# Designing a minibinder for the molybdopterin synthase catalytic subunit

The target is the molybdopterin synthase catalytic subunit from Permianibacter.

Target sequence: MLAVQAENFDVAELTTSLYDAAKNVGAVATFVGIVRADAVVKALELSHYPGMSEQSLALIAGEANARWPLAAVSIIHRVGKLLPGEQIVYVGTASAHRQAALEACAYIADQLKTRAVIWKKEHLVDGTRWVEPSEQDVAVAAQWR

Starting binder: QKISEEEVMEAIIKLIEIIKEFLEQPEDYSPQQFRRMYQRFKFFIKHLEKIIKENEDDEDGDEEEIEYYKENLEILKELLKELKKELKKKEKR

All structures and binding effects here come from computation rather than measurement.

## I18Y/F44W

Q: The starting binder is the first parent, the design to beat. How does it fare with I18Y in helix 1 and F44W in helix 2?

A: The predicted effect is strongly negative. In the parent, Ile18 lies against target Tyr49, Trp119 and Trp130, and Phe44 against target Met52, Val117 and Trp119. The mutant cannot be placed reliably. Both swaps add bulk and may crowd this hydrophobic patch. The parent stays.

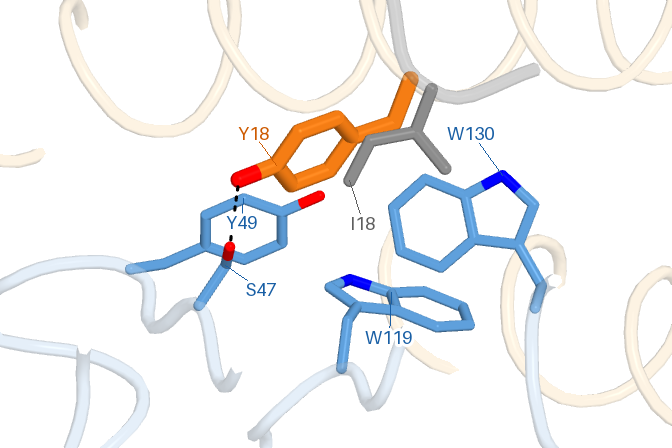
I18Y beside target Tyr49, Trp119 and Trp130, with the old side chain gray, the new one orange and target residues blue. The close-ups each come from a single predicted structure, whose polar contacts are dashed; some don't hold up in repeat predictions, and the text doesn't count them.

## K14F/F22W/M37I

Q: What follows from K14F and F22W in helix 1, with M37I in helix 2?

A: This mutant is less likely to bind, by the model. The parent's Lys14 hydrogen-bonds to the target's His48 backbone, which a phenylalanine side chain cannot do. Phe22 meets target Trp130, and Met37 reaches target Trp119, Trp130 and Glu132. With the mutant's pose uncertain, no single swap can be blamed, and none is kept.

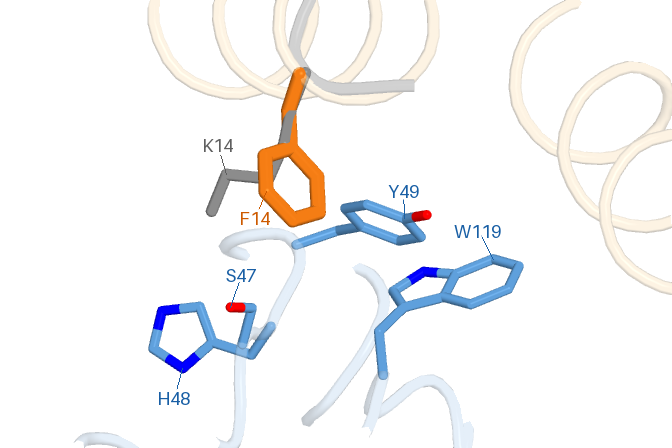
K14F near target His48, Tyr49 and Trp119.

## A11N/I18L/H47W

Q: How do A11N and I18L in helix 1 perform together with H47W in helix 2?

A: They are predicted to improve binding. Asn11 keeps alanine's contact with target Tyr49, adds Met52 and hydrogen-bonds to the Pro50 backbone. Leu18 gives up target Tyr49 but holds Trp119 and Trp130. Where His47 met only target Met52, the broader Trp47 also covers Gln55, Ser56 and Val117. Binder Ile51 now reaches target Met52 too. The added hydrogen bond and coverage plausibly help, though the swaps are not separated. This mutant becomes the parent.

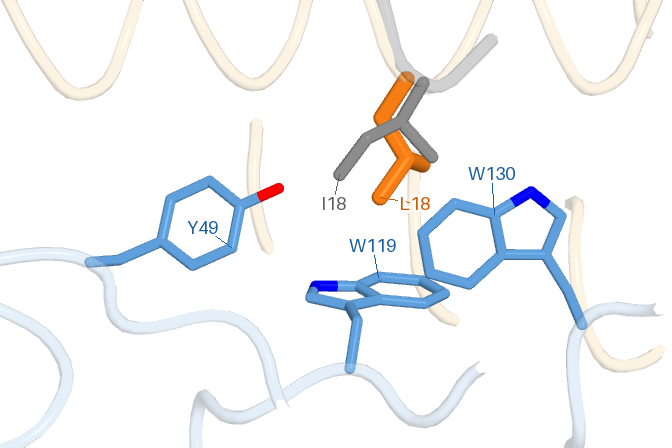
I18L beside target Tyr49, Trp119 and Trp130.

## K14M/L15S/L18M

Q: What happens when helix 1 takes K14M, L15S and L18M?

A: By the model, binding becomes much less likely. No dependable pose emerges. Methionine cannot reproduce Lys14's hydrogen bond to the target's His48 backbone, and at position 18 it puts a more flexible chain where leucine meets target Trp119 and Trp130. Leu15 only grazes target Tyr49, but serine could weaken the helix. All are dropped.

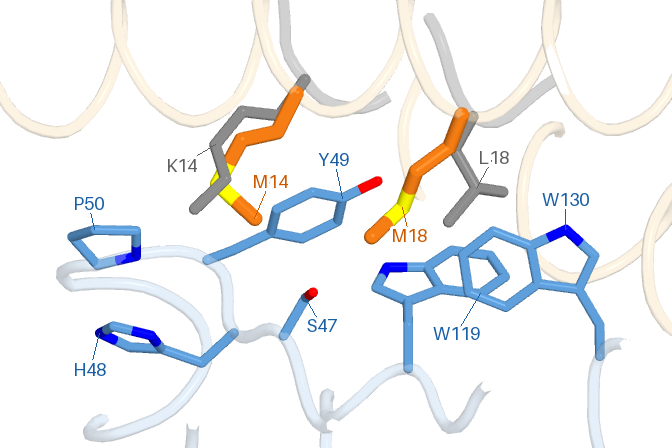
K14M and L18M near target His48, Tyr49, Trp119 and Trp130.

## Y29F

Q: What does Y29F, in the loop between the helices, do?

A: Its predicted effect is negative. Phe29 still rests against target Trp130, but the hydrogen bond Tyr29 made to that residue's backbone is gone, suggesting that the hydroxyl matters. Farther away, binder Ile3 loses target Met52 and Gln55, and binder Asn11 loses target Met52. Tyrosine stays.

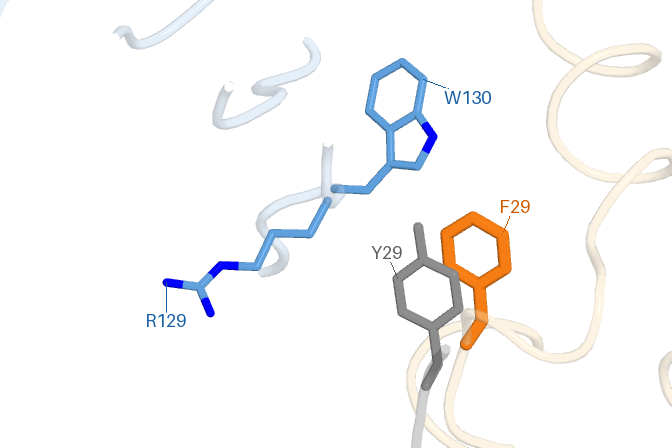
Y29F next to target Arg129 and Trp130.

## E21D/Q33E/R40M

Q: How does the parent respond to E21D in helix 1 plus Q33E and R40M in helix 2?

A: The combination is predicted to impair binding severely. In the parent, Glu21 forms a salt bridge with target Lys121, Gln33 brushes target Glu132, and Arg40 lies against target Trp119. The swaps shorten an acid, add another and remove a positive charge. The mutant has no trustworthy pose to show which matters, and it is discarded.

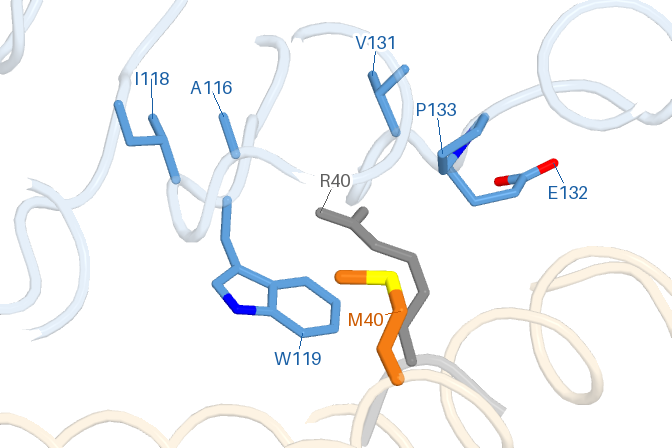
R40M, with the mutant overlaid on the parent's pose, near target Ala116, Ile118, Trp119 and Glu132.

## F22V

Q: What is the effect of F22V in helix 1?

A: The predicted effect is positive. Both side chains make only glancing contact with target Trp130, so the swap's own contacts do not explain it. Binder Glu21 gains a hydrogen bond to target Trp130, Arg36 trades target Ser134 for Val138, and Met37 loses target Trp119. The smaller valine may let its neighbors settle differently. It joins the parent.

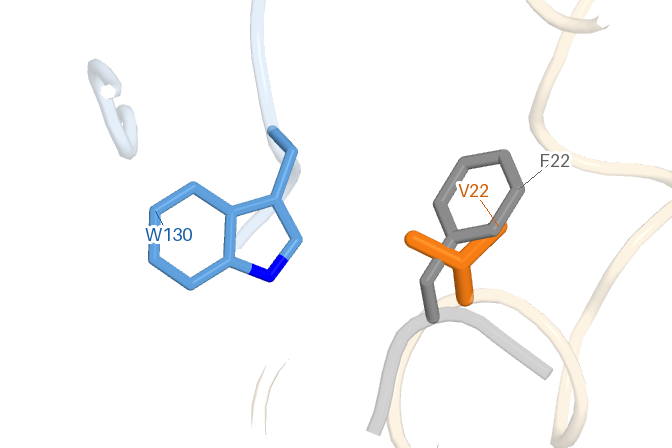
F22V beside target Trp130.

## I3P/F44A/I52V

Q: What comes of I3P near the N-terminus, with F44A and I52V in helix 2?

A: The mutant is far less likely to bind, by the model, and its placement is unresolved. The parent's Ile3 touches target Gly51, Met52 and Gln55, while Phe44 spans target Tyr49, Met52, Val117 and Trp119. Binder Ile52 has no consistent target contact. Losing the aromatic ring is a plausible cause, but proline also constrains the backbone. The parent is unchanged.

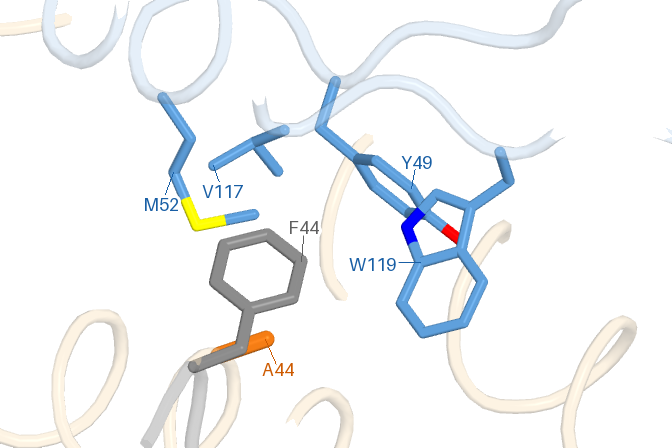
F44A among target Tyr49, Met52, Val117 and Trp119.

## R36I

Q: How does R36I in helix 2 affect the design?

A: It is predicted to impair binding sharply. Arg36 runs along target Glu132, Pro133 and Val138, hydrogen-bonds to the Pro133 backbone and forms a salt bridge with Glu135. Short, nonpolar isoleucine can make neither polar interaction, which probably explains why the model finds no convincing pose. Arginine is retained.

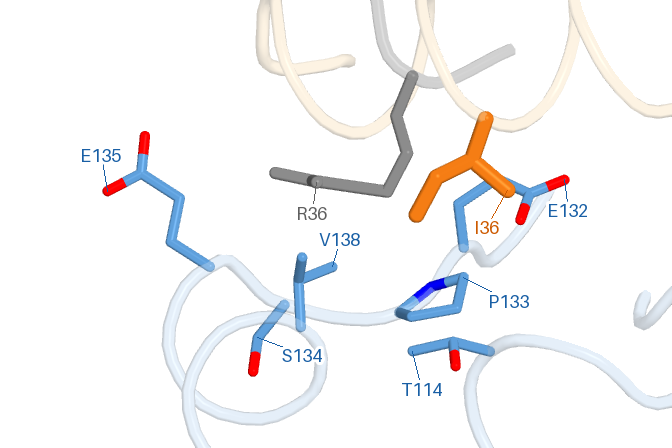
R36I near target Glu132, Pro133, Glu135 and Val138.

## E10L/F41W

Q: What results from pairing E10L in helix 1 with F41W in helix 2?

A: A large negative effect is predicted. Leu10 fails to keep glutamate's contact with target Pro50, and Trp41 meets target Trp119 just as phenylalanine did, gaining no new partner. Binder Glu21 also loses its hydrogen bond to target Trp130, and Arg36 loses target Val138. The larger ring might displace the helices, but its role is not isolated. Neither swap is kept.

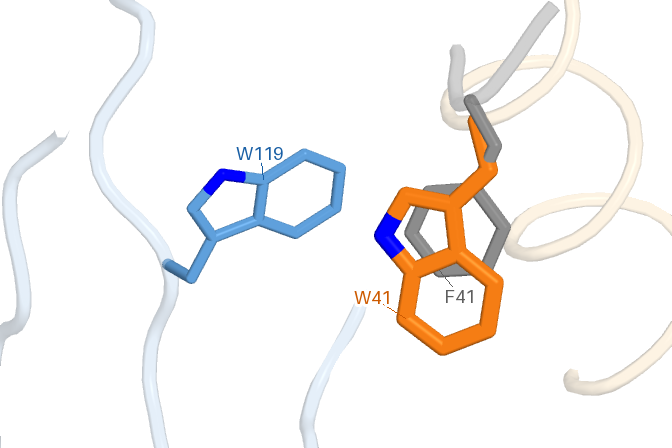
F41W beside target Trp119.

## Q25K/Q33E

Q: How does the binder fare with Q25K in the connecting loop and Q33E in helix 2?

A: Binding is more likely, by the model. Gln33 only skimmed target Glu132, whereas Glu33 forms a salt bridge with target Arg129. The backbone of binder Asp28 gains a hydrogen bond to that same arginine. Position 25 has no persistent target contact before or after, so the new charge pair is the likelier explanation, though Lys25 may act indirectly. Both swaps pass into the parent.

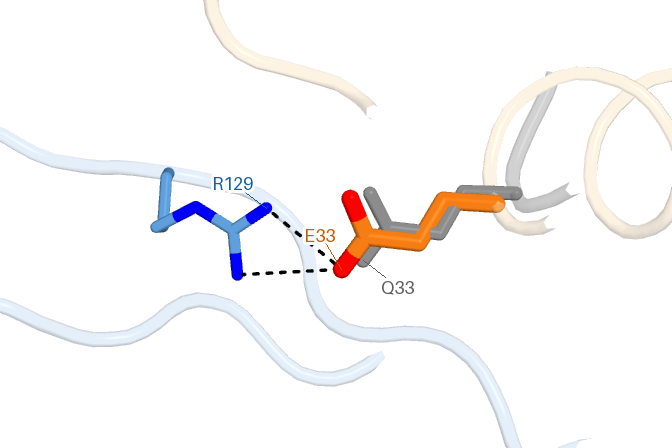
Q33E next to target Arg129.

## R40M

Q: What does R40M do on its own?

A: The predicted effect is heavily negative. Arg40 lays its chain against target Trp119 and forms a salt bridge with target Glu132. Methionine offers a greasy chain without the charge, and the pose becomes uncertain. This swap may therefore have been enough to sink E21D/Q33E/R40M. Arg40 stays.

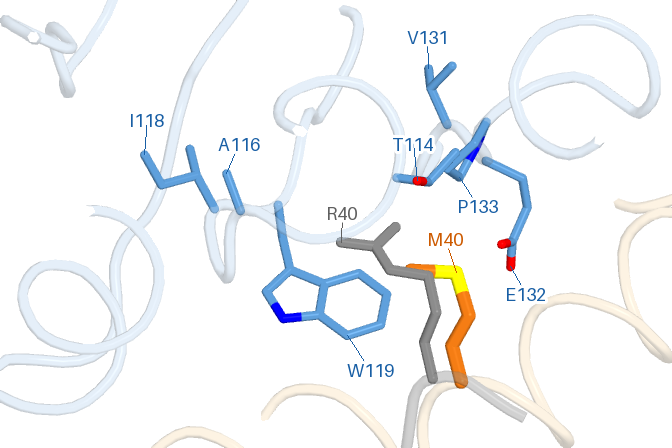
R40M near target Ala116, Ile118, Trp119 and Glu132.

## E21D

Q: And what does E21D do on its own?

A: The predicted effect is roughly neutral. Glu21 has a salt bridge with target Lys121 and a hydrogen bond to target Trp130, while the shorter Asp21 merely brushes Trp130. These interactions appear dispensable, perhaps because polar contacts at an interface's edge compete with water. With no clear gain, the parent keeps glutamate.

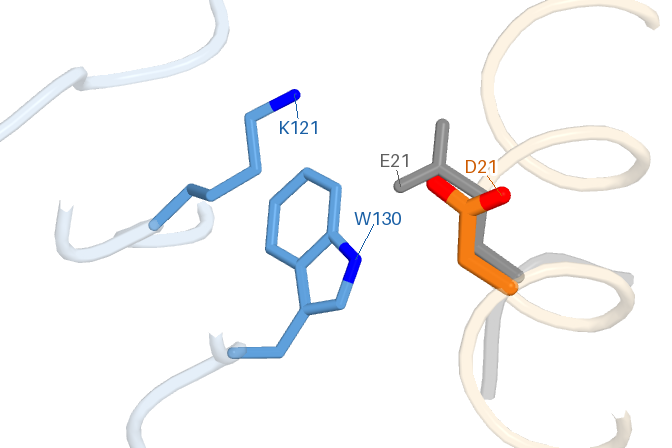
E21D beside target Lys121 and Trp130.

## F44A

Q: How does F44A perform as a single swap?

A: Alanine here is predicted to impair binding greatly. Of Phe44's target partners, Tyr49, Met52, Val117 and Trp119, only Met52 remains. Binder Leu15 picks up target Tyr49, but Ile3 loses target Met52 and Gln55, and Glu10 loses target Pro50. Removing the ring probably leaves a hollow in the hydrophobic center of the interface. Phenylalanine is kept.

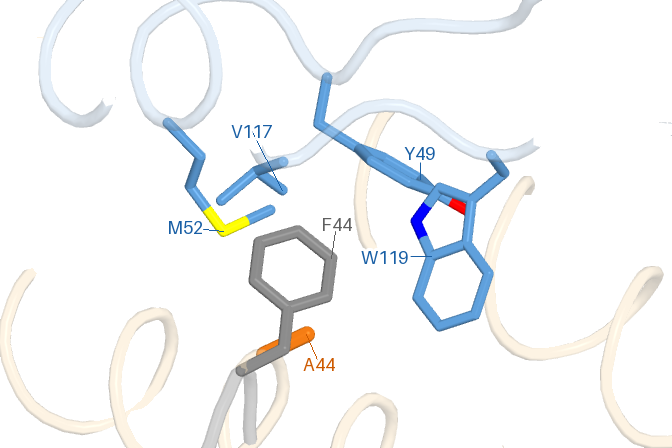
F44A facing target Tyr49, Met52, Val117 and Trp119.

## E33Q/W47Y

Q: What happens with E33Q and W47Y, both in helix 2?

A: By the model, this mutant is much less likely to bind, and it cannot be positioned with any certainty. Glutamine removes the charge that pairs with target Arg129, and tyrosine offers less surface than Trp47 presents to target Met52 and Gln55. An earlier parent managed with Gln33, which casts suspicion on Tyr47 without isolating it. The parent stands.

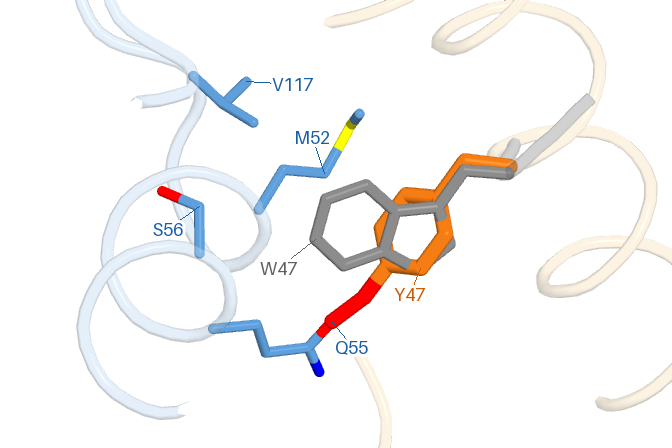
W47Y near target Met52, Gln55, Ser56 and Val117.

## E7Q/E33H

Q: What follows from E7Q in helix 1 and E33H in helix 2?

A: The predicted effect is strongly negative. Gln7 preserves the contact with target Pro50. His33 gives up the salt bridge with target Arg129, instead touching target Glu132 and hydrogen-bonding to its backbone. Binder Asp28 and Tyr29 lose target Arg129, and Val22 loses target Trp130, although Arg40 gains a hydrogen bond to the target's Ala116 backbone. The weakened hold around Arg129 points to His33, but Gln7 may contribute. Both are dropped.

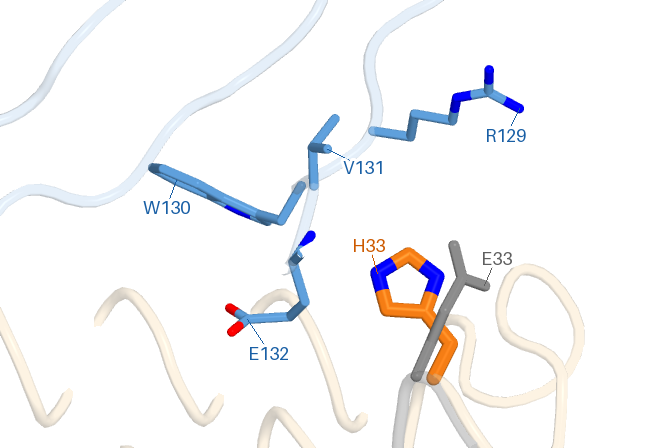
E33H near target Arg129, Trp130 and Glu132.

## R40M/F44A

Q: How do R40M and F44A behave together?

A: They are predicted to impair binding severely, as each does alone. The pair removes both the charge facing target Glu132 and the ring spanning target Tyr49, Met52, Val117 and Trp119. No credible pose remains, and nothing suggests that one swap compensates for the other. The parent is retained.

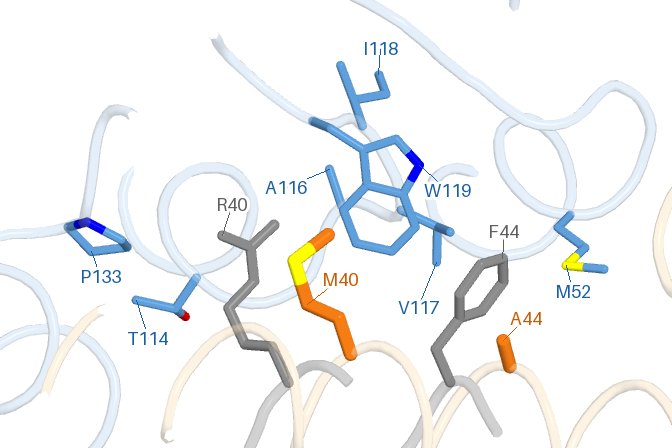
R40M and F44A near target Met52, Val117, Ile118 and Trp119.

## R36Q

Q: What is the effect of R36Q in helix 2?

A: The model makes binding far less likely. In this parent, Arg36 lies along target Glu132, Pro133 and Ser134 and hydrogen-bonds to the Pro133 backbone. Gln36 keeps only Glu132. Since isoleucine also fares badly, the position seems to need arginine's reach, its charge or both, beside this acidic stretch of target. Arg36 stays.

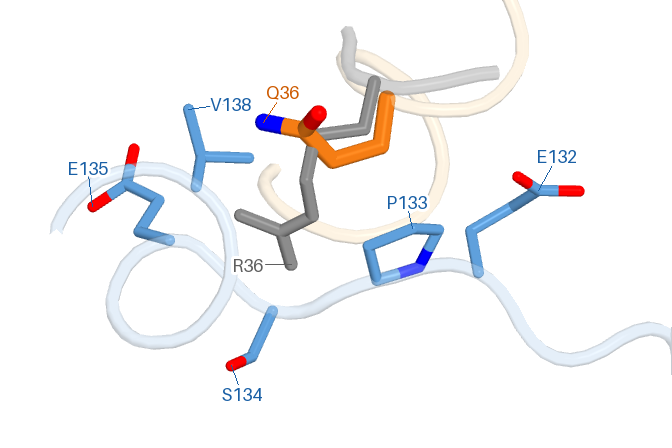
R36Q near target Glu132, Pro133, Ser134 and Glu135.

## What this target wants from a binder

The best design carries A11N/I18L/F22V/Q25K/Q33E/H47W. It has a confidently modelled interface and is predicted to be much more likely to bind than the starting binder.

Final binder: QKISEEEVMENIIKLIELIKEVLEKPEDYSPQEFRRMYQRFKFFIKWLEKIIKENEDDEDGDEEEIEYYKENLEILKELLKELKKELKKKEKR

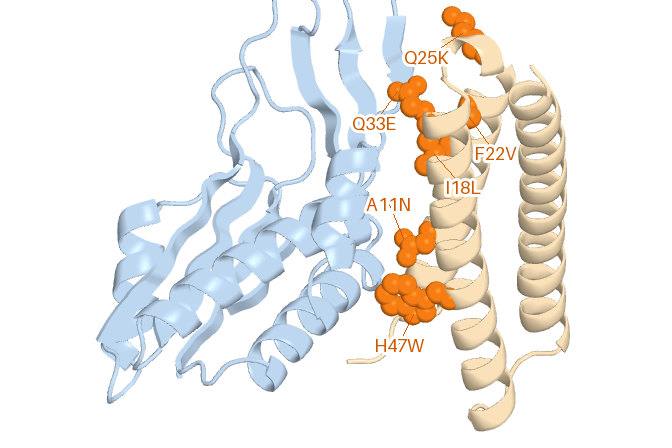
The whole final complex, with the target pale blue, the binder pale orange and side chains that differ from the start as orange spheres.

The predictions favor hydrophobic coverage of target Tyr49, Met52, Val117, Trp119 and Trp130. The binder's Phe44 is central, supported by Leu18, Met37, Phe41 and the broad ring of Trp47. At position 22, valine is preferred to phenylalanine.

Around that center, they favor matched charges and hydrogen bonds to the target's backbone. Single swaps support arginine at binder positions 36 and 40, facing the target's Glu132 region, and tyrosine at 29 for the target's Trp130 backbone. Evidence from combined swaps supports Glu33 opposite target Arg129, Asn11 at the target's Pro50 backbone and Lys14 at its His48 backbone. Binder position 21 tolerates either acid.

The predictions argue against shrinking Phe44 to alanine, neutralizing either arginine or removing Tyr29's hydroxyl. Extra bulk at binder positions 18, 41 and 44 is also suspect, though it appears only in combined mutants.